Biochemist: Which surface of the target, a gammaproteobacterial thioredoxin, does this nanobody cover?

Structural biologist: The redox-active WCGPC motif and neighbouring loops. The structures and outcomes here are all computed, so treat them as plausible guesses rather than measurements.

Biochemist: The target sequence is MTHVTRSDIPVLVDFWAPWCGPCQTMAPAFVQAASMLEPRVRLAKVNTEDEQQLAAQFGIRSIPTLVLFKNGREVARQSGAMGASEIVRWALSRA

The starting nanobody is QVQLQESGGGLVQPGGSLRLSCAASGSSISIYVVGWYRQAPGKQREQVATIGSRGMTFYADSVKGRFTISRDNAKNTVYLQMNSLKPEDTAVYYCNASLYVHGRQVSTSWGQGTQVTVSS

Folding the sequences together gives this model.
Amino acid sequence: MTHVTRSDIPVLVDFWAPWCGPCQTMAPAFVQAASMLEPRVRLAKVNTEDEQQLAAQFGIRSIPTLVLFKNGREVARQSGAMGASEIVRWALSRA
Amino acid sequence: QVQLQESGGGLVQPGGSLRLSCAASGSSISIYVVGWYRQAPGKQREQVATIGSRGMTFYADSVKGRFTISRDNAKNTVYLQMNSLKPEDTAVYYCNASLYVHGRQVSTSWGQGTQVTVSS
Repeated sequence: MTHVTRSDIPVLVDFWAPWCGPCQTMAPAFVQAASMLEPRVRLAKVNTEDEQQLAAQFGIRSIPTLVLFKNGREVARQSGAMGASEIVRWALSRA
Repeated sequence: QVQLQESGGGLVQPGGSLRLSCAASGSSISIYVVGWYRQAPGKQREQVATIGSRGMTFYADSVKGRFTISRDNAKNTVYLQMNSLKPEDTAVYYCNASLYVHGRQVSTSWGQGTQVTVSS
């Protein structure tokens, strides 16, 4: 929350849970995307089982969901798993 | 340990609907992560839809917008509403209840399965 609202660079957030198979298979792709996007975009992960209030605040009702924030505002979201290059292209096209 | 009984399968025409039920006994379903899985002949079992103990959901891309998972803790039952059914949805559907502690699956139970056949 605070990092999203106070960041001068875009923040890409991955909402996930341990019981979500595609969330688990996307995790390495998200890490790879992080190495390709920094320092232009900050990446963060939110475990929705641990952060139920935060997920509810952003209206996350299904997972996996990626949300891109810019200047503290949501500018895009994408439900479903993506590969690393898809994540990078999607994030840069919207950043 | 929780025991699970699926019901609601059957033969249906393409475009039709079915509602699957997963009734739990022996323990309250409320603490479990409950999922529907399906297996067609010659294929690996796939995760179709899952609902967390607090209501977060997952849907496979192939069923998004057509299937809805829900839980009714008062009836100790989880449902899968299946709309706009396609021949590709033909499979045995299994209910699974799993308990997670610190992100680890520490117990799991399966139902016996219910056949869904979508055929013209």

Numbering runs sequentially along each chain. Each step alters the template, meaning the best design so far. Do the substitutions V33F and G52R make it a weaker binder?

Structural biologist: Yes, much weaker in prediction, with no reliable pose. Binder V33 rests on target W19 and G52 grazes it, so larger side chains may crowd that ring.

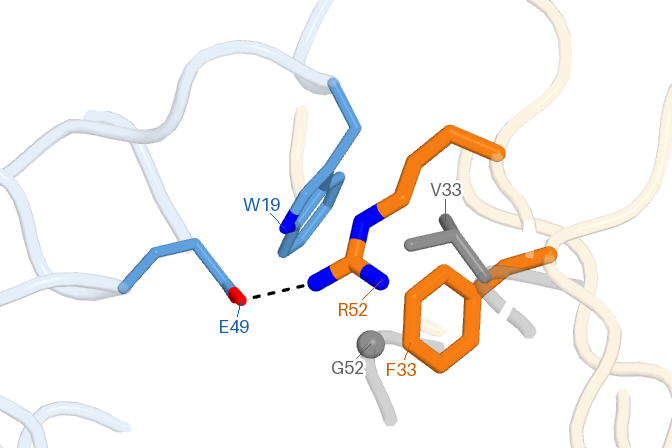
V33F and G52R near target W19 and E49, with old side chains gray, new ones orange and target residues blue. The close-ups each come from a single predicted structure, whose polar contacts are dashed; only those that persist from model to model count as bonds in the text.

Biochemist: Any binding benefit from V33Y, R54Y and F58W?

Structural biologist: None, they're a large predicted liability. The template touches target W19, Q52 and C20/P22 from these positions, respectively. The variant has no trustworthy placement, and blame can't be apportioned.

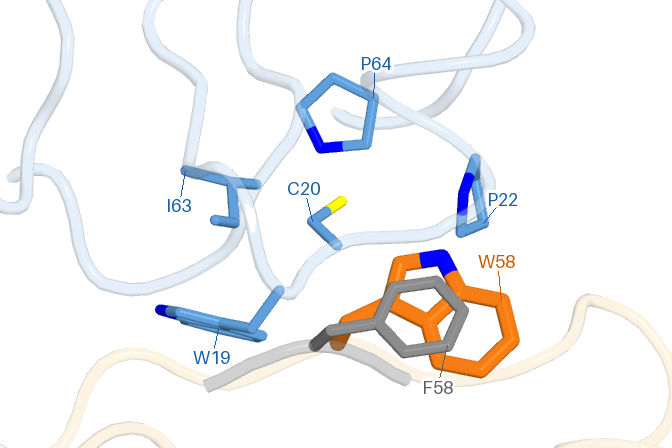
F58W beside target C20, P22 and P64.

Biochemist: Is the V33T, H102N, G103R variant predicted to bind more strongly?

Structural biologist: Yes, it appears to, and becomes the template. R103 lies against target P18, which glycine only brushed, and forms a salt bridge with target D50, plausibly explaining the gain. T33 keeps the contact with target W19, while position 102 still makes no steady contact.

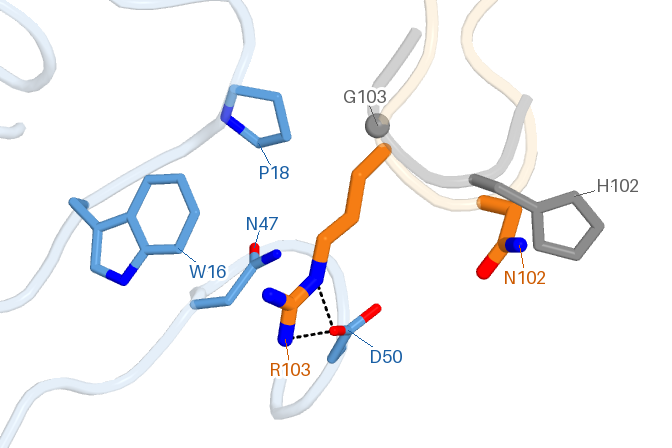
G103R and H102N near target P18 and D50.

Biochemist: What do M56S and F58L do to the strength of the complex?

Structural biologist: They weaken it in the model. Binder M56 reaches target W19, T48 and the I60–I63 stretch. Serine hydrogen-bonds to T48 but abandons I60, R61 and S62. L58 trades target P64 for W19, and binder Q47 loses its hydrogen bonds to the target backbone. New contacts with target E49 and W16 apparently don't compensate.

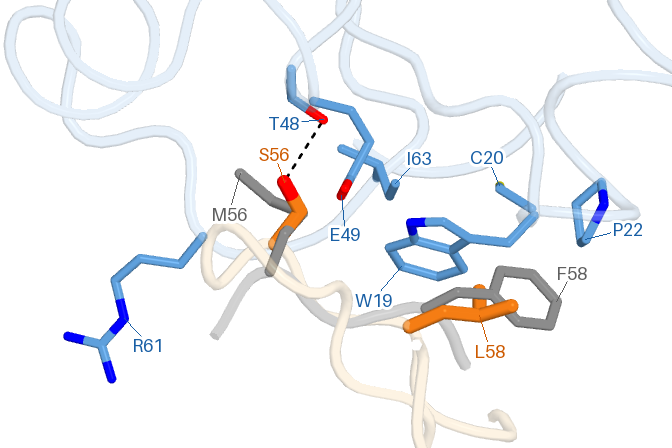
M56S and F58L among target W19, P22, T48 and I63.

Biochemist: Pick the word for binding with F58Y and Y100L: stronger or weaker?

Structural biologist: Much weaker, by prediction, with no dependable pose. Leucine removes the aromatic ring lying on target P18 and W19, while tyrosine adds a hydroxyl near target C20, P22 and P64. Either could hurt.

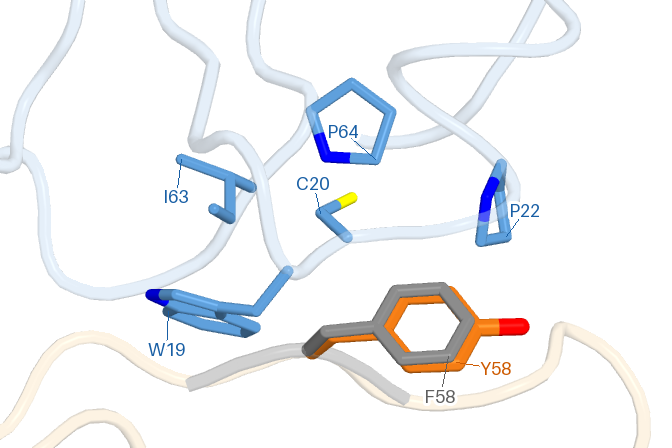
F58Y near target C20, P22 and P64.

Biochemist: Does M56I make it a weaker binder?

Structural biologist: Yes, predicted binding falls. Isoleucine loses target I60 and R61, and binder R103 slips off target P18. Methionine's long, flexible chain probably fits this hydrophobic patch better than a branched one.

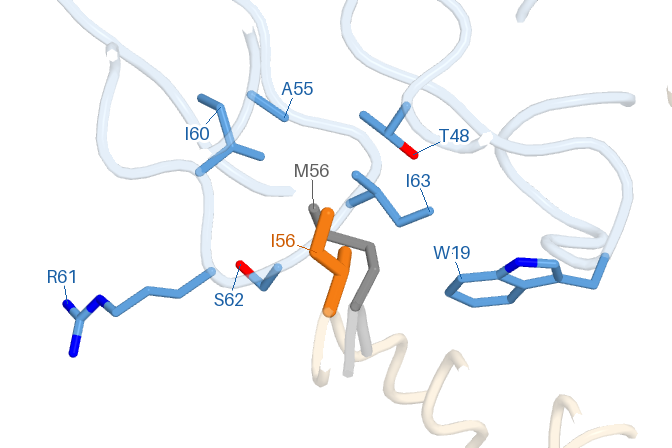
M56I among target T48, I60, R61 and I63.

Biochemist: Any benefit from S53R and T57I?

Structural biologist: Yes, a predicted benefit, and both enter the template. Position 53 still only skims target E49. I57 keeps the backbone-to-backbone hydrogen bonds with target R61 and I63 but loses threonine's extra bond to R61. These contacts don't explain the gain.

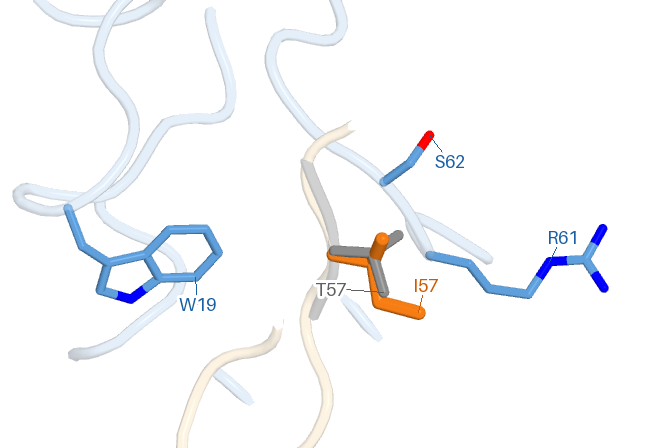
T57I beside target R61 and S62.

Biochemist: Should G52T, R53Q and Y100Q together bind more strongly?

Structural biologist: No, they appear to bind far more weakly, and the model can't settle on a pose. They add bulk beside target W19, remove a positive charge near target E49 and take the ring off target P18 and W19. Their effects can't be separated.

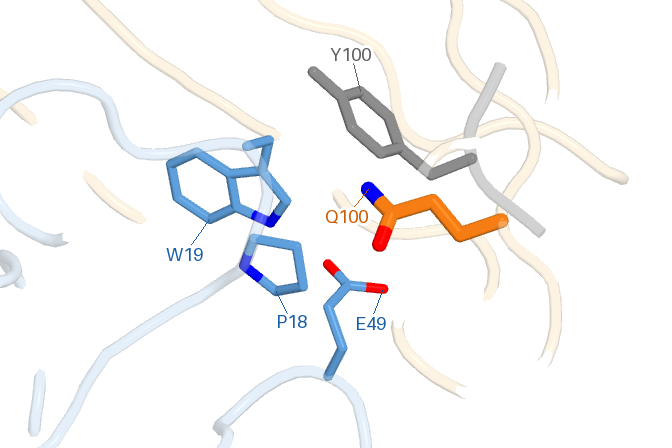
Y100Q near target P18 and W19.

Biochemist: What do I57D and R103T do to the complex?

Structural biologist: They greatly weaken the predicted complex, leaving its geometry uncertain. Threonine can't supply the salt bridge to target D50, and aspartate may disturb the backbone pairing with target R61 and I63.

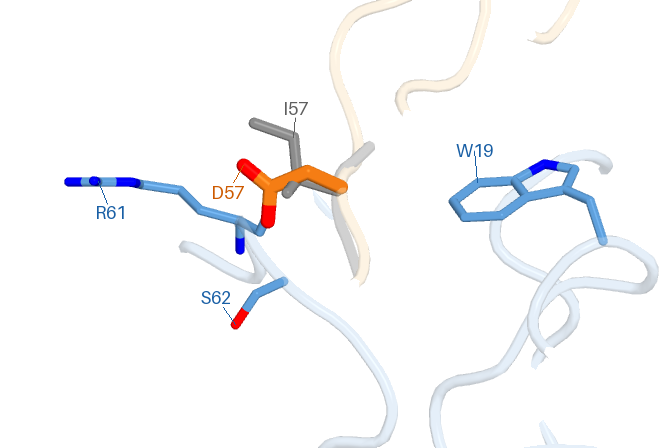
I57D near target R61 and S62.

Biochemist: And binding with G52R alone: stronger or weaker?

Structural biologist: Far weaker in the prediction, without a credible pose. Glycine just grazes target W19, so I infer that it provides clearance which arginine would fill. This substitution could by itself account for the first step's result.

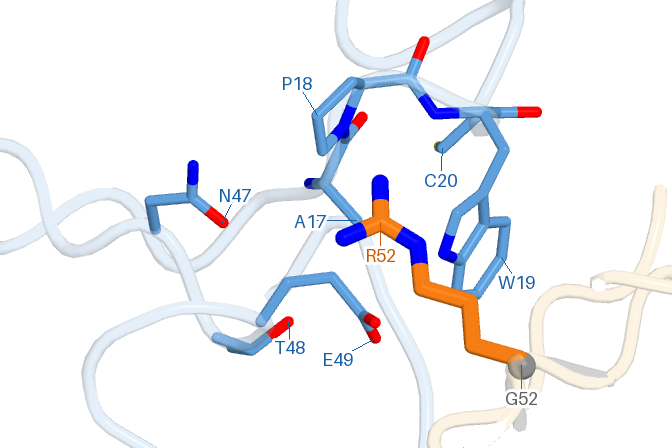
G52R, laid onto the template's pose, near target W19, N47 and E49.

Biochemist: Do R54G, M56I and R103G make it a weaker binder?

Structural biologist: Yes, much weaker as modelled. The glycines give up a hydrogen bond to target Q52 and the salt bridge to target D50, while I56 loses target W19 and R61. Binder R53 gains a salt bridge with target E49, apparently too little to compensate.

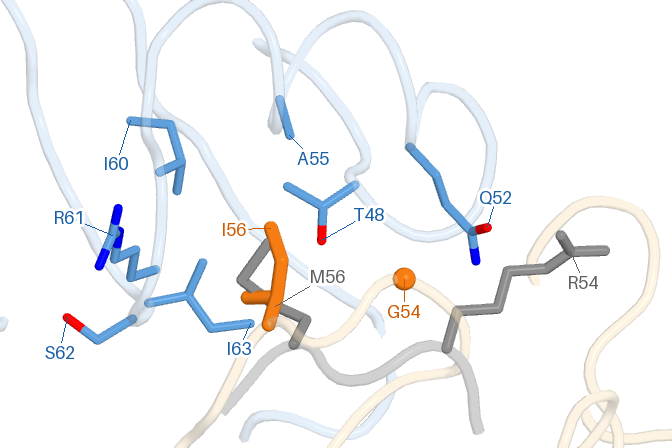
M56I and R54G near target Q52, I60 and R61.

Biochemist: Any benefit from G52V and R54Q?

Structural biologist: None, they're a severe predicted liability and yield no convincing pose. Glutamine may alter the hydrogen bond to target Q52, but I suspect valine crowds target W19, since every replacement of binder G52 has fared this way.

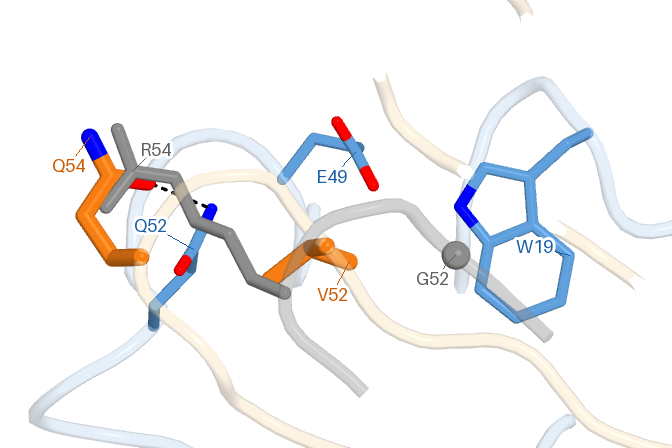
G52V and R54Q near target W19, E49 and Q52.

Biochemist: Is the F58A variant predicted to bind more strongly?

Structural biologist: Yes, and it becomes the template. Alanine keeps target C20, gives up P22 and picks up I63. Removing the ring may let the binder settle closer there.

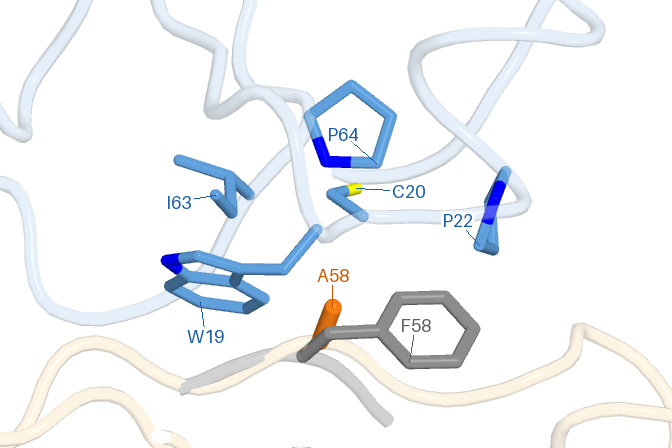
F58A beside target C20, P22 and I63.

Biochemist: What do R54Y and Y100W do to the complex?

Structural biologist: They strengthen it in the model, so both are carried forward. Y54 lies against target E49 as well as Q52, and W100 offers target P18 and W19 a broader ring. Either could contribute. R54Y also featured in the second step, which casts suspicion on its companions there.

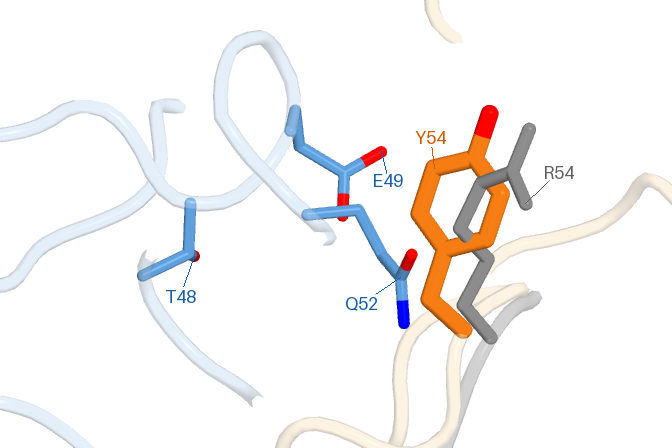
R54Y beside target E49 and Q52.

Biochemist: Stronger or weaker with A58P?

Structural biologist: Much weaker, the model says, despite added contacts with target W19 and P22. Binder I57 loses its backbone bond to target I63, and binder Q47 its bond to target W19. Rigid proline, which has no amide hydrogen, probably distorts the pairing strand.

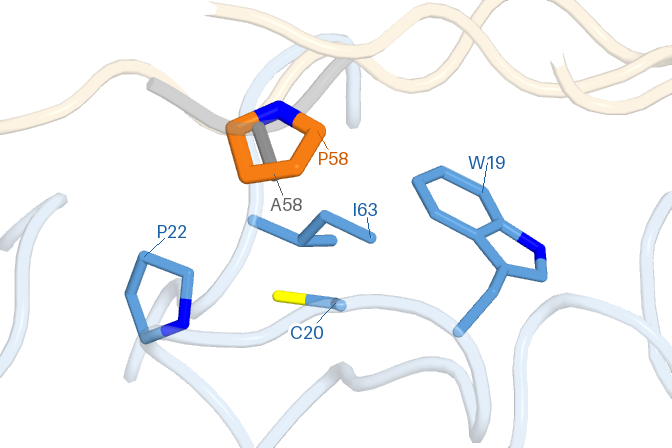
A58P among target W19, C20, P22 and I63.

Biochemist: Do T33S and I57L make it a weaker binder?

Structural biologist: No, predicted binding is about unchanged, and the template stays. S33 still meets target W19, and L57 keeps the backbone pairing while adding target S62. A few contacts go, including binder K64's hydrogen bond to target S79, without evident net cost.

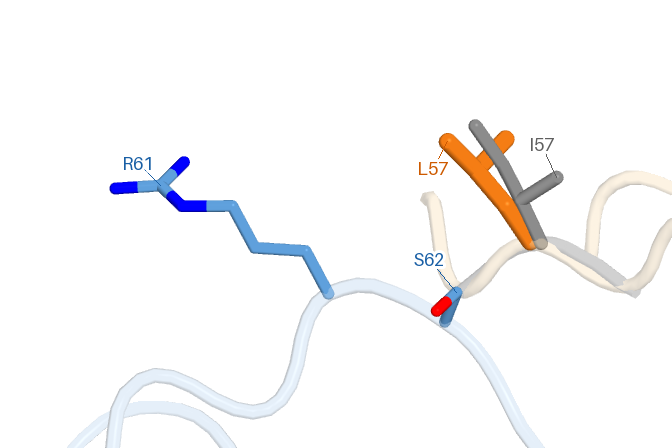
I57L beside target R61 and S62.

Biochemist: Any benefit from T50W and R103Q?

Structural biologist: No predicted benefit and no harm, so neither is kept. W50 hydrogen-bonds to target W19's backbone and extends its packing to G21 and P22, while binder Q47's bonds disappear. Q103 keeps target P18 but loses the D50 salt bridge. Gains and losses may cancel.

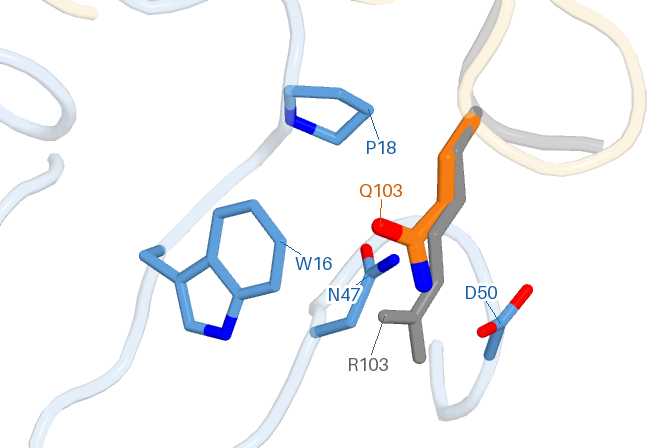
R103Q near target P18 and D50.

Biochemist: Is the R53L, A58L, R103T variant expected to bind more strongly?

Structural biologist: No, far more weakly, it appears. L53 remains marginal at target E49, L58 swaps target I63 for P22, and T103 loses the salt bridge and most contact with target P18. Binder Q47's backbone contacts vanish too. No single culprit can be singled out.

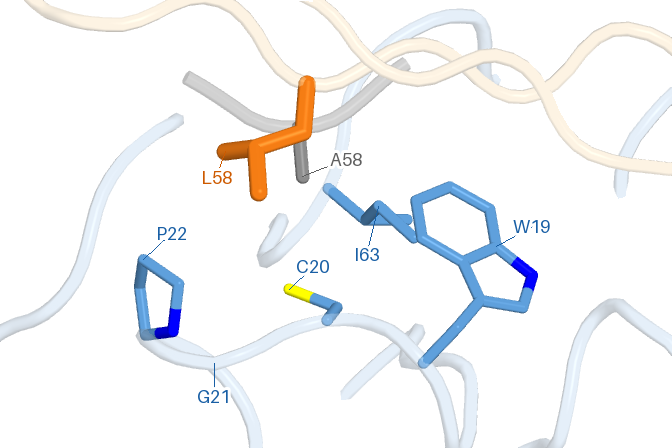
A58L near target C20, P22 and I63.

Biochemist: Which design comes out best overall?

Structural biologist: The template carrying V33T, S53R, R54Y, T57I, F58A, Y100W, H102N and G103R. Its modelled interface is confident, and its predicted binding is far better than the starting design's.

Its sequence is QVQLQESGGGLVQPGGSLRLSCAASGSSISIYTVGWYRQAPGKQREQVATIGRYGMIAYADSVKGRFTISRDNAKNTVYLQMNSLKPEDTAVYYCNASLWVNRRQVSTSWGQGTQVTVSS

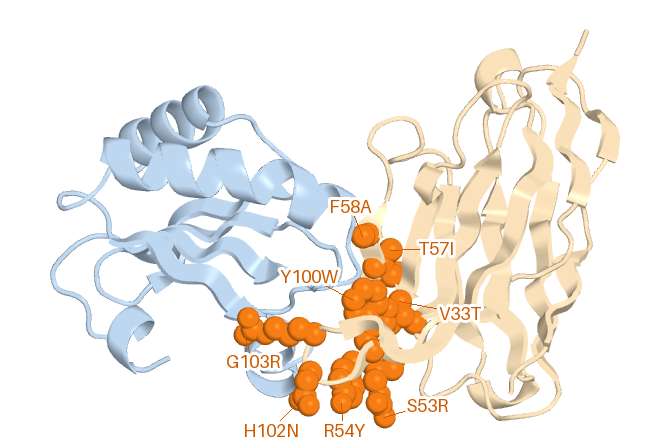
The final complex, with the target pale blue, the binder pale orange and side chains that differ from the start as orange spheres.

Biochemist: So what does this target want from a binder?

Structural biologist: The predictions favor surrounding target W19 without crowding it: small side chains at binder position 33, glycine at 52, and an aromatic ring at 100 that also covers target P18. Framework Q47 hydrogen-bonds to the backbone of target W19 and G21.

They favor methionine at binder 56 to span target T48 and I60–I63, isoleucine or leucine at 57 with its backbone paired to target R61 and I63, and alanine at 58. The best design also sets Y54 against target E49 and Q52, and R103 against target P18 and D50, though neither substitution is tested alone.

The clearest things to avoid are arginine at binder 52, isoleucine at 56 and proline at 58. On evidence from combined substitutions, the predictions also disfavor other side chains at 52, aromatics at 33, aspartate at 57, non-aromatics at 100 and short residues at 103.